A phenylalanine on a short strand, just ahead of a helix rich in acidic residues, marks this site on small ribosomal subunit protein uS19. The binder was a nanobody, and numbering runs sequentially along each chain rather than by an antibody scheme. Every structure was computed, and every statement about binding is a prediction drawn from a modeled interface, not a measurement.

Target sequence: MPRSLKKGPFVDDHLIKKVDTQNEAGTKNVIKTWSRRSMIVPAMLGHTIAVHNGKTHIPVFVTESMVGHKLGEFSPTRTFRGHVKDDRKSKRR

Starting nanobody: QLQLVESGGGLVQAGGSLRLSCTASGFVSYMGWFRQGPGKEREFVASIKWSSGTTYYADSVKGRFTISRDNAKNTLYLQMNSLKSEDTAVYYCAALARPRGSSSSYYVYWGKGTRVTVSS

The predicted pose of the binder on its target:
Amino acid sequence: MPRSLKKGPFVDDHLIKKVDTQNEAGTKNVIKTWSRRSMIVPAMLGHTIAVHNGKTHIPVFVTESMVGHKLGEFSPTRTFRGHVKDDRKSKRR
Amino acid sequence: QLQLVESGGGLVQAGGSLRLSCTASGFVSYMGWFRQGPGKEREFVASIKWSSGTTYYADSVKGRFTISRDNAKNTLYLQMNSLKSEDTAVYYCAALARPRGSSSSYYVYWGKGTRVTVSS
């Protein structure tokens, strides 16, 4: 795996493979992924991608306005992760 | 390292047409166009899956822009018709491809951009 210290847009191979397989088959089944850092690409339009937020997979229906953004932007870490809780301490889950 | 070379930008009157080209130096999985207008975020315009030719368009350009590709020349095209002043932007060629020597991830590669100015 190429190591990049600078964040750049990329797409995990397993994710795009699942998307391509469904597009070829004409199916729109939910695709589970842990790849919050993957860029949303046009092939994903109209799919529901369930993106893991550290606790559960949050379904994201991909629309045009999302292309070019990262999947994780649409699967918020609703619980306080370490970085989010620096001003508060009420993590319940 | 994958290289993308764009051409075809320029100044055109509203209602006119331009054709953008982008040649990739290696294998690509997808190619497409993004644009960034003055004071705006970069936005998706159109893309194509290289192997199948399946196309995707932003709503704002459907019916006016046509994306296509030539597999033999490894070249992406964008035919832009009925141009409007809001189409003024730097247009970036983008490609999804694996870096040479990688088998686990795709990266988005960007061209340097070509300027399109639509005058009223």

Each mutant was compared with the baseline, the best design up to that point. The first baseline was the starting nanobody, which had no reliable placement on the target.

## S47I

S47I was predicted to destabilize the complex. Neither version docked convincingly, so contacts could not explain the difference.

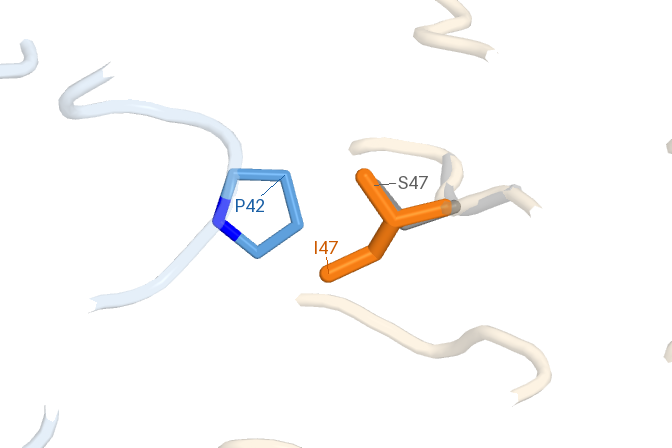
S47I near target P42, with the old binder overlaid on the new pose, the old side chain gray, the new one orange and the target blue. Only one of the repeated predictions is pictured each time, with dashes for its possible hydrogen bonds; the description keeps to bonds found in a majority of the models.

## Y30S, S47R and V108G

Predicted affinity was lower with Y30S, S47R and V108G. Two side chains shrank and a bulky cation was added, but the pose stayed uncertain and no single mutation could be blamed.

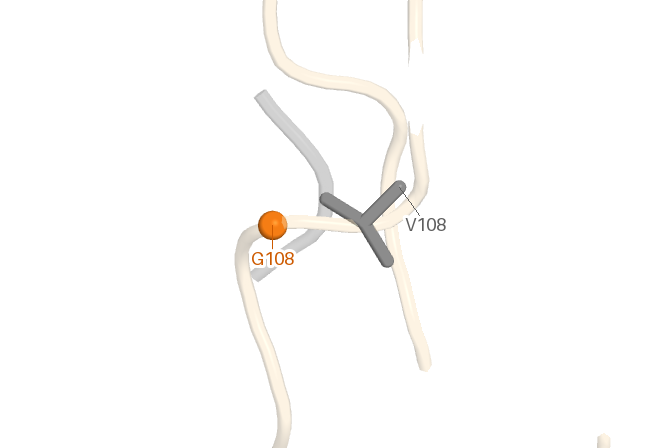
V108G, with the old binder overlaid on the new pose and no target residue close enough to draw.

## S104Y

S104Y left predicted affinity about the same. The added aromatic ring did not settle the placement, and the serine was kept.

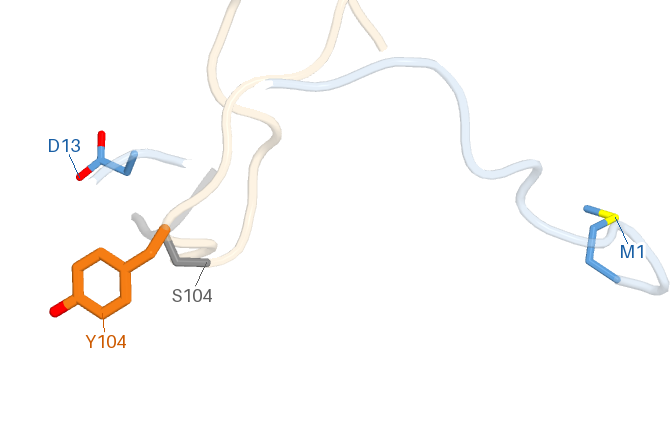
S104Y with target M1 and D13.

## S47V, R98S and P99I

The mutant carrying S47V, R98S and P99I was predicted to bind more weakly. It gave up a charge and a rigid proline, but offered no trustworthy interface to interpret.

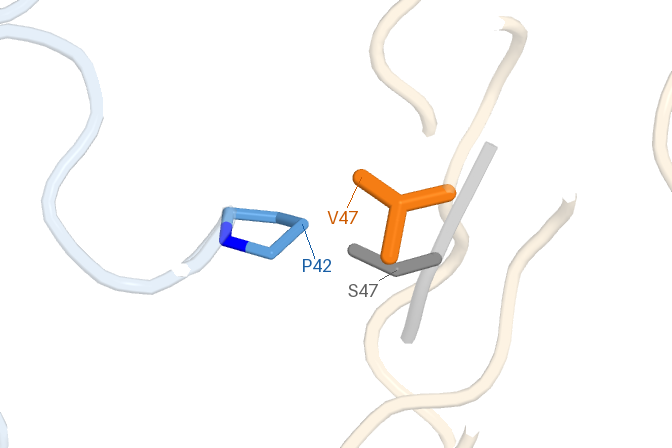
S47V beside target P42.

## Y30A, Y56E and L96D

Together, Y30A, Y56E and L96D lowered predicted affinity. They replaced large aromatic and aliphatic side chains with alanine and two acids. Docking remained unresolved, leaving the cause unknown.

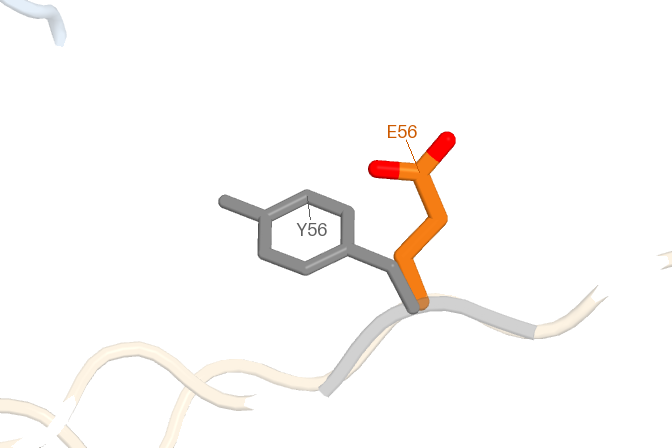
Y56E, with the old binder overlaid on the new pose and no target residue within drawing range.

## R98K

R98K was predicted to stabilize the complex and became the baseline. The nanobody now took a well-defined pose, with its K98 lying against target D13 in a salt bridge. Arginine is also positive, so lysine's smaller tip may simply have fitted better at the start of the target helix.

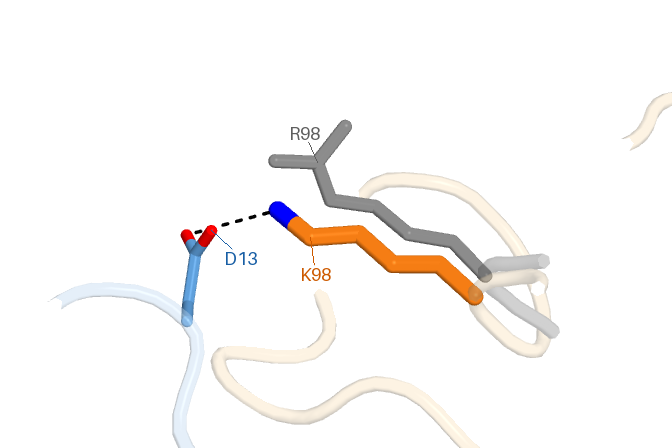
R98K with target D13.

## L96H

Predicted affinity was far lower with L96H. Binder L96 had rested on target V11 and I16, where strand and helix meet, and the mutant lost its defined pose. A polar imidazole probably suited this hydrophobic patch poorly.

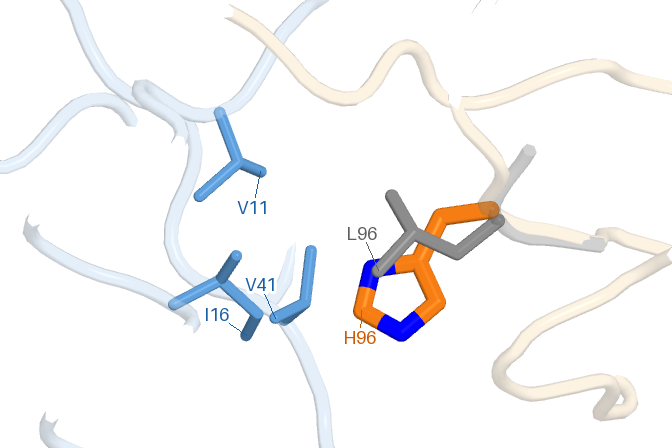
L96H among target V11, I16 and V41.

## Y56E, Y106I and V108T

Y56E, Y106I and V108T were predicted to destabilize the complex greatly, and no reliable pose remained. In the baseline, binder Y56 hydrogen-bonded to target N23, while binder Y106 covered target D13 and I16 and paired its backbone with V11. Binder V108 made backbone hydrogen bonds to target G8 and P9 and touched M39. Altered side-chain packing may have undermined this strand pairing, though the three effects could not be separated.

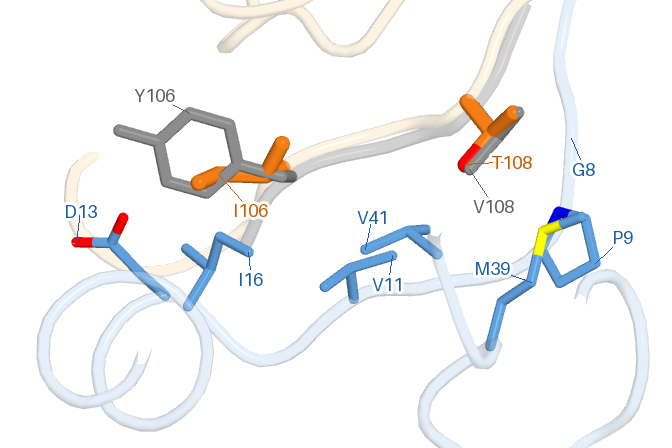
V108T and Y106I with target G8, P9, V11, D13, I16, M39 and V41.

## L96R

The L96R mutant was predicted to bind far more weakly. Leucine's contacts with target V11 and I16 gave way to an uncertain placement. As with histidine, the likely problem was a polar group on a nonpolar surface.

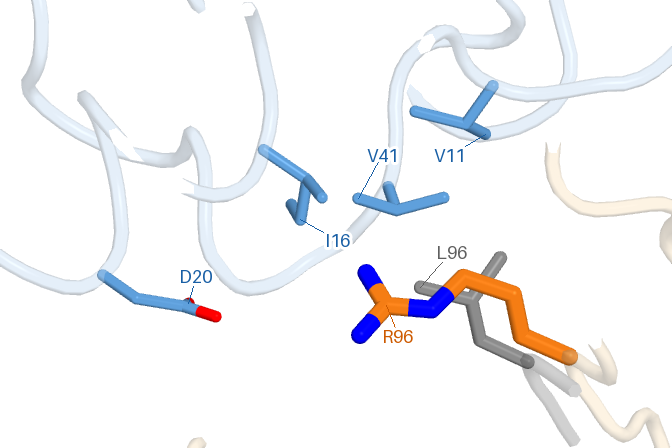
L96R with target V11, I16, D20 and V41.

## Y107W

Y107W made little difference to predicted affinity and was not kept. The tyrosine had leaned on target K7, whereas tryptophan lay against G8 and F10. Meanwhile, binder L96 lost contact with target I16, and binder V108 lost its backbone bond to target G8, perhaps offsetting the new packing.

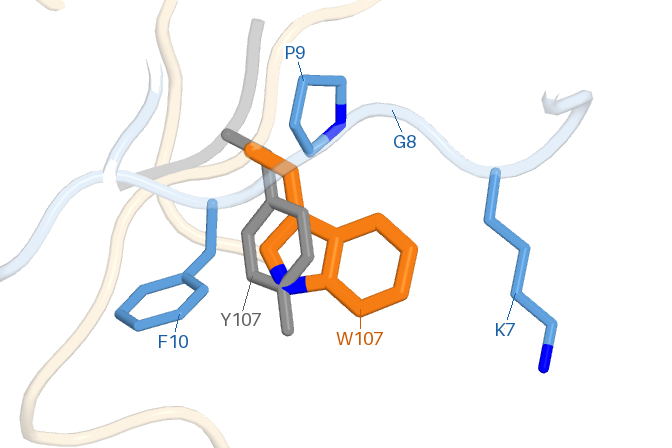
Y107W along target K7, G8, P9 and F10.

## Y56N, V108Q and Y109D

With Y56N, V108Q and Y109D, predicted affinity was much lower. The original residues had engaged target N23, the G8–P9 backbone and M39, and K7, respectively, and the mutant no longer docked reliably. An acid might seem a good partner for target K7, but this combination gave no support to that idea.

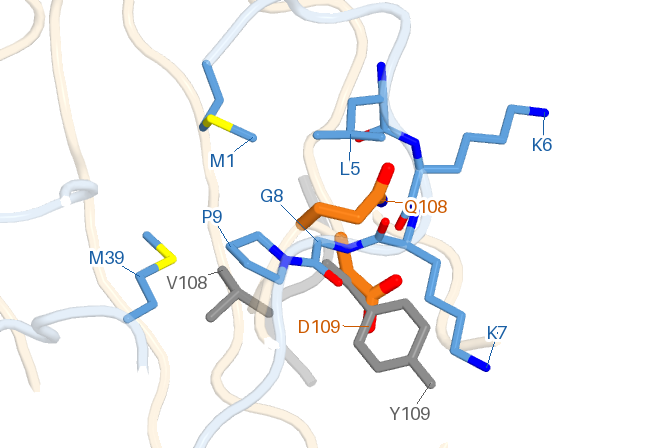
V108Q and Y109D overlaid on the earlier pose, near target L5, K7, G8, P9 and M39.

## Y30H, K49Y and Y107Q

The mutant with Y30H, K49Y and Y107Q was predicted to bind far more tightly, and all three mutations entered the baseline. Binder H30 kept the tyrosine's hydrogen bond to target D20 but shed its packing against I16, D20 and A43. Binder Y49 lay across target D20 and E24, where lysine had formed salt bridges. Binder Q107 only grazed target K7 and P9, whereas tyrosine had packed against K7.

Elsewhere, binder K98 lost its packing on target D13, and binder V108 its backbone bond to target G8. With so much lost, the contacts did not readily explain the gain, and this mutant alone could not apportion the credit.

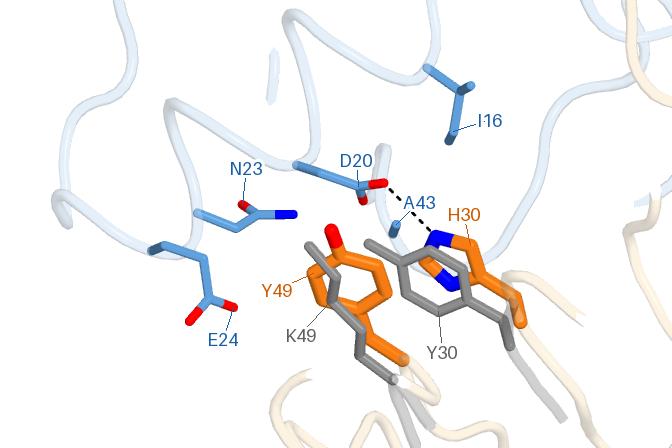
Y30H and K49Y with target I16, D20, N23, E24 and A43.

## H30L, Y49N and Y56L

H30L, Y49N and Y56L sharply lowered predicted affinity, and the pose became uncertain. The leucines could not reproduce the hydrogen bonds to target D20 and N23. Also gone were the rings that had covered target D20 and E24 (from binder Y49) and target P42 and A43 (from binder Y56). Any of these losses could have contributed.

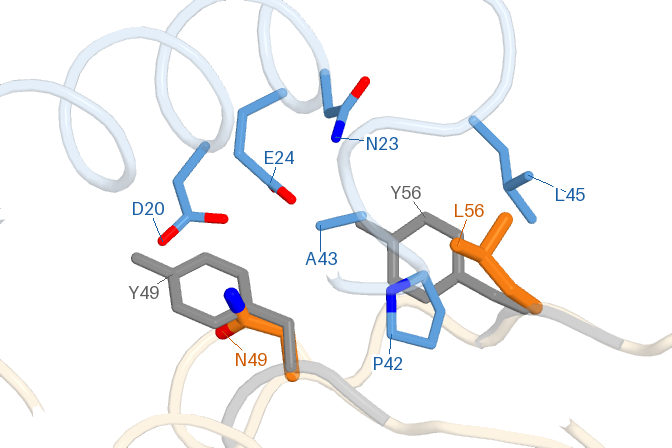
Y56L and Y49N overlaid on the earlier pose, with target D20, N23, E24, P42, A43 and L45.

## H30Y

The reversion H30Y was predicted to destabilize the complex severely. Histidine had hydrogen-bonded to target D20, and without it the nanobody had no dependable placement. Tyrosine had made that bond earlier, alongside binder K49 and Y107, so the smaller ring may matter particularly once those positions have changed.

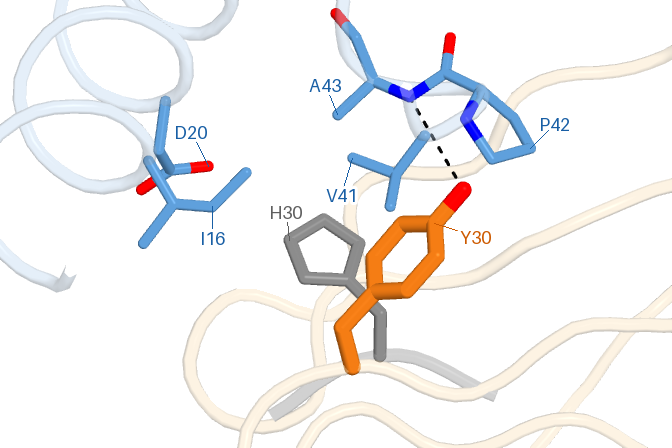
H30Y with target I16, D20, V41, P42 and A43.

## S105R

Predicted affinity was higher with S105R, which was carried forward. Serine had touched target F10, and arginine kept that contact while adding packing and a salt bridge with D12. The new pairing apparently outweighed two close approaches of like charges, binder R105 to target R37 and binder K98 to target K17.

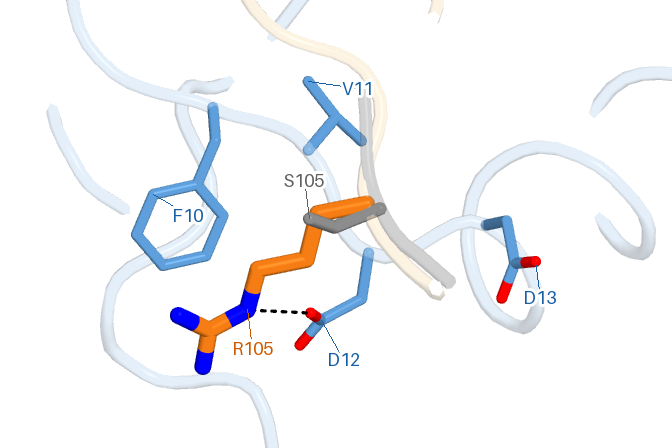
S105R with target F10, V11, D12 and D13.

## R105E

The R105E mutant was predicted to bind more weakly. Glutamate stayed on target F10 and formed a salt bridge with R37, but lost the packing and salt bridge with D12. Of the two opposite charges within reach, target D12 appeared the more valuable partner.

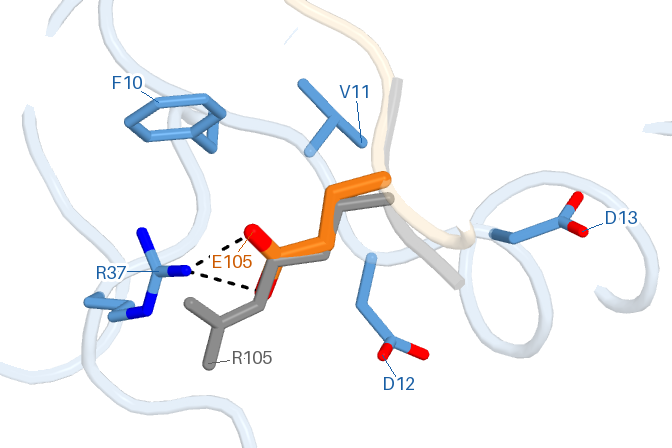
R105E with target F10, V11, D12, D13 and R37.

## Y56V

Y56V left predicted affinity essentially unchanged, and the baseline stood. Tyrosine had hydrogen-bonded to target N23 and rested on P42 and A43, while valine merely brushed P42 and L45. The tyrosine's contacts therefore seemed to contribute little in this background.

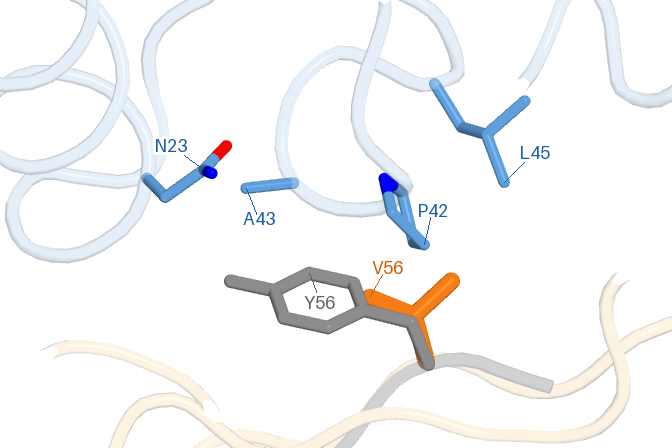
Y56V with target N23, P42, A43 and L45.

## V108Q

V108Q was predicted to bind about as tightly as the baseline and was not adopted. Glutamine kept the backbone bond to target P9 and the contact with M39, but no longer packed against P9. Binder L96 gained a contact with target V41, and binder K98 was no longer close to target K17. The position probably tolerated the change because its hydrogen bond came from the main chain.

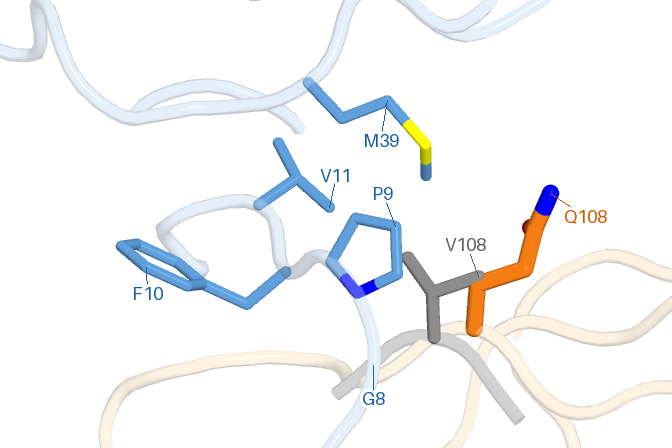
V108Q with target G8, P9, F10, V11 and M39.

## The resulting nanobody

The best design carried Y30H, K49Y, R98K, S105R and Y107Q. It had a confidently modeled interface and was predicted to bind far more tightly than the start.

Final sequence: QLQLVESGGGLVQAGGSLRLSCTASGFVSHMGWFRQGPGKEREFVASIYWSSGTTYYADSVKGRFTISRDNAKNTLYLQMNSLKSEDTAVYYCAALAKPRGSSSRYQVYWGKGTRVTVSS

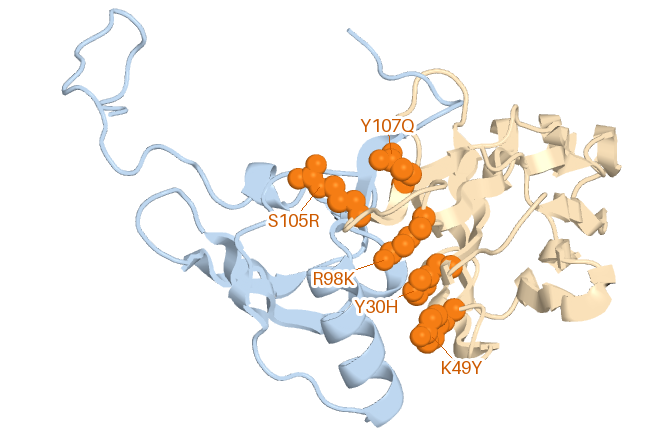
The whole final complex, with the target pale blue, the binder pale orange and side chains that differ from the start as orange spheres.

## What the target wants

The predictions favored a binder that paired its backbone with the target strand and the start of the helix, through binder S104, Y106 and V108 against target D13, V11 and P9. Around that pairing, they favored leucine at binder position 96 on target V11 and I16, lysine at 98 for target D13, and arginine at 105 for target F10 and D12. Along the helix, histidine at binder position 30 was preferred for target D20, in the company of binder Y49, whose own contribution was never isolated. Binder F34 and F44 covered a hydrophobic surface formed by target P42, L45 and V67, but were not varied.

Binder positions 56, 107 and 108 each tolerated a single substitution. The predictions argued against polar or charged residues at 96, glutamate at 105, and a return to tyrosine at 30 once Y49 and Q107 were in place.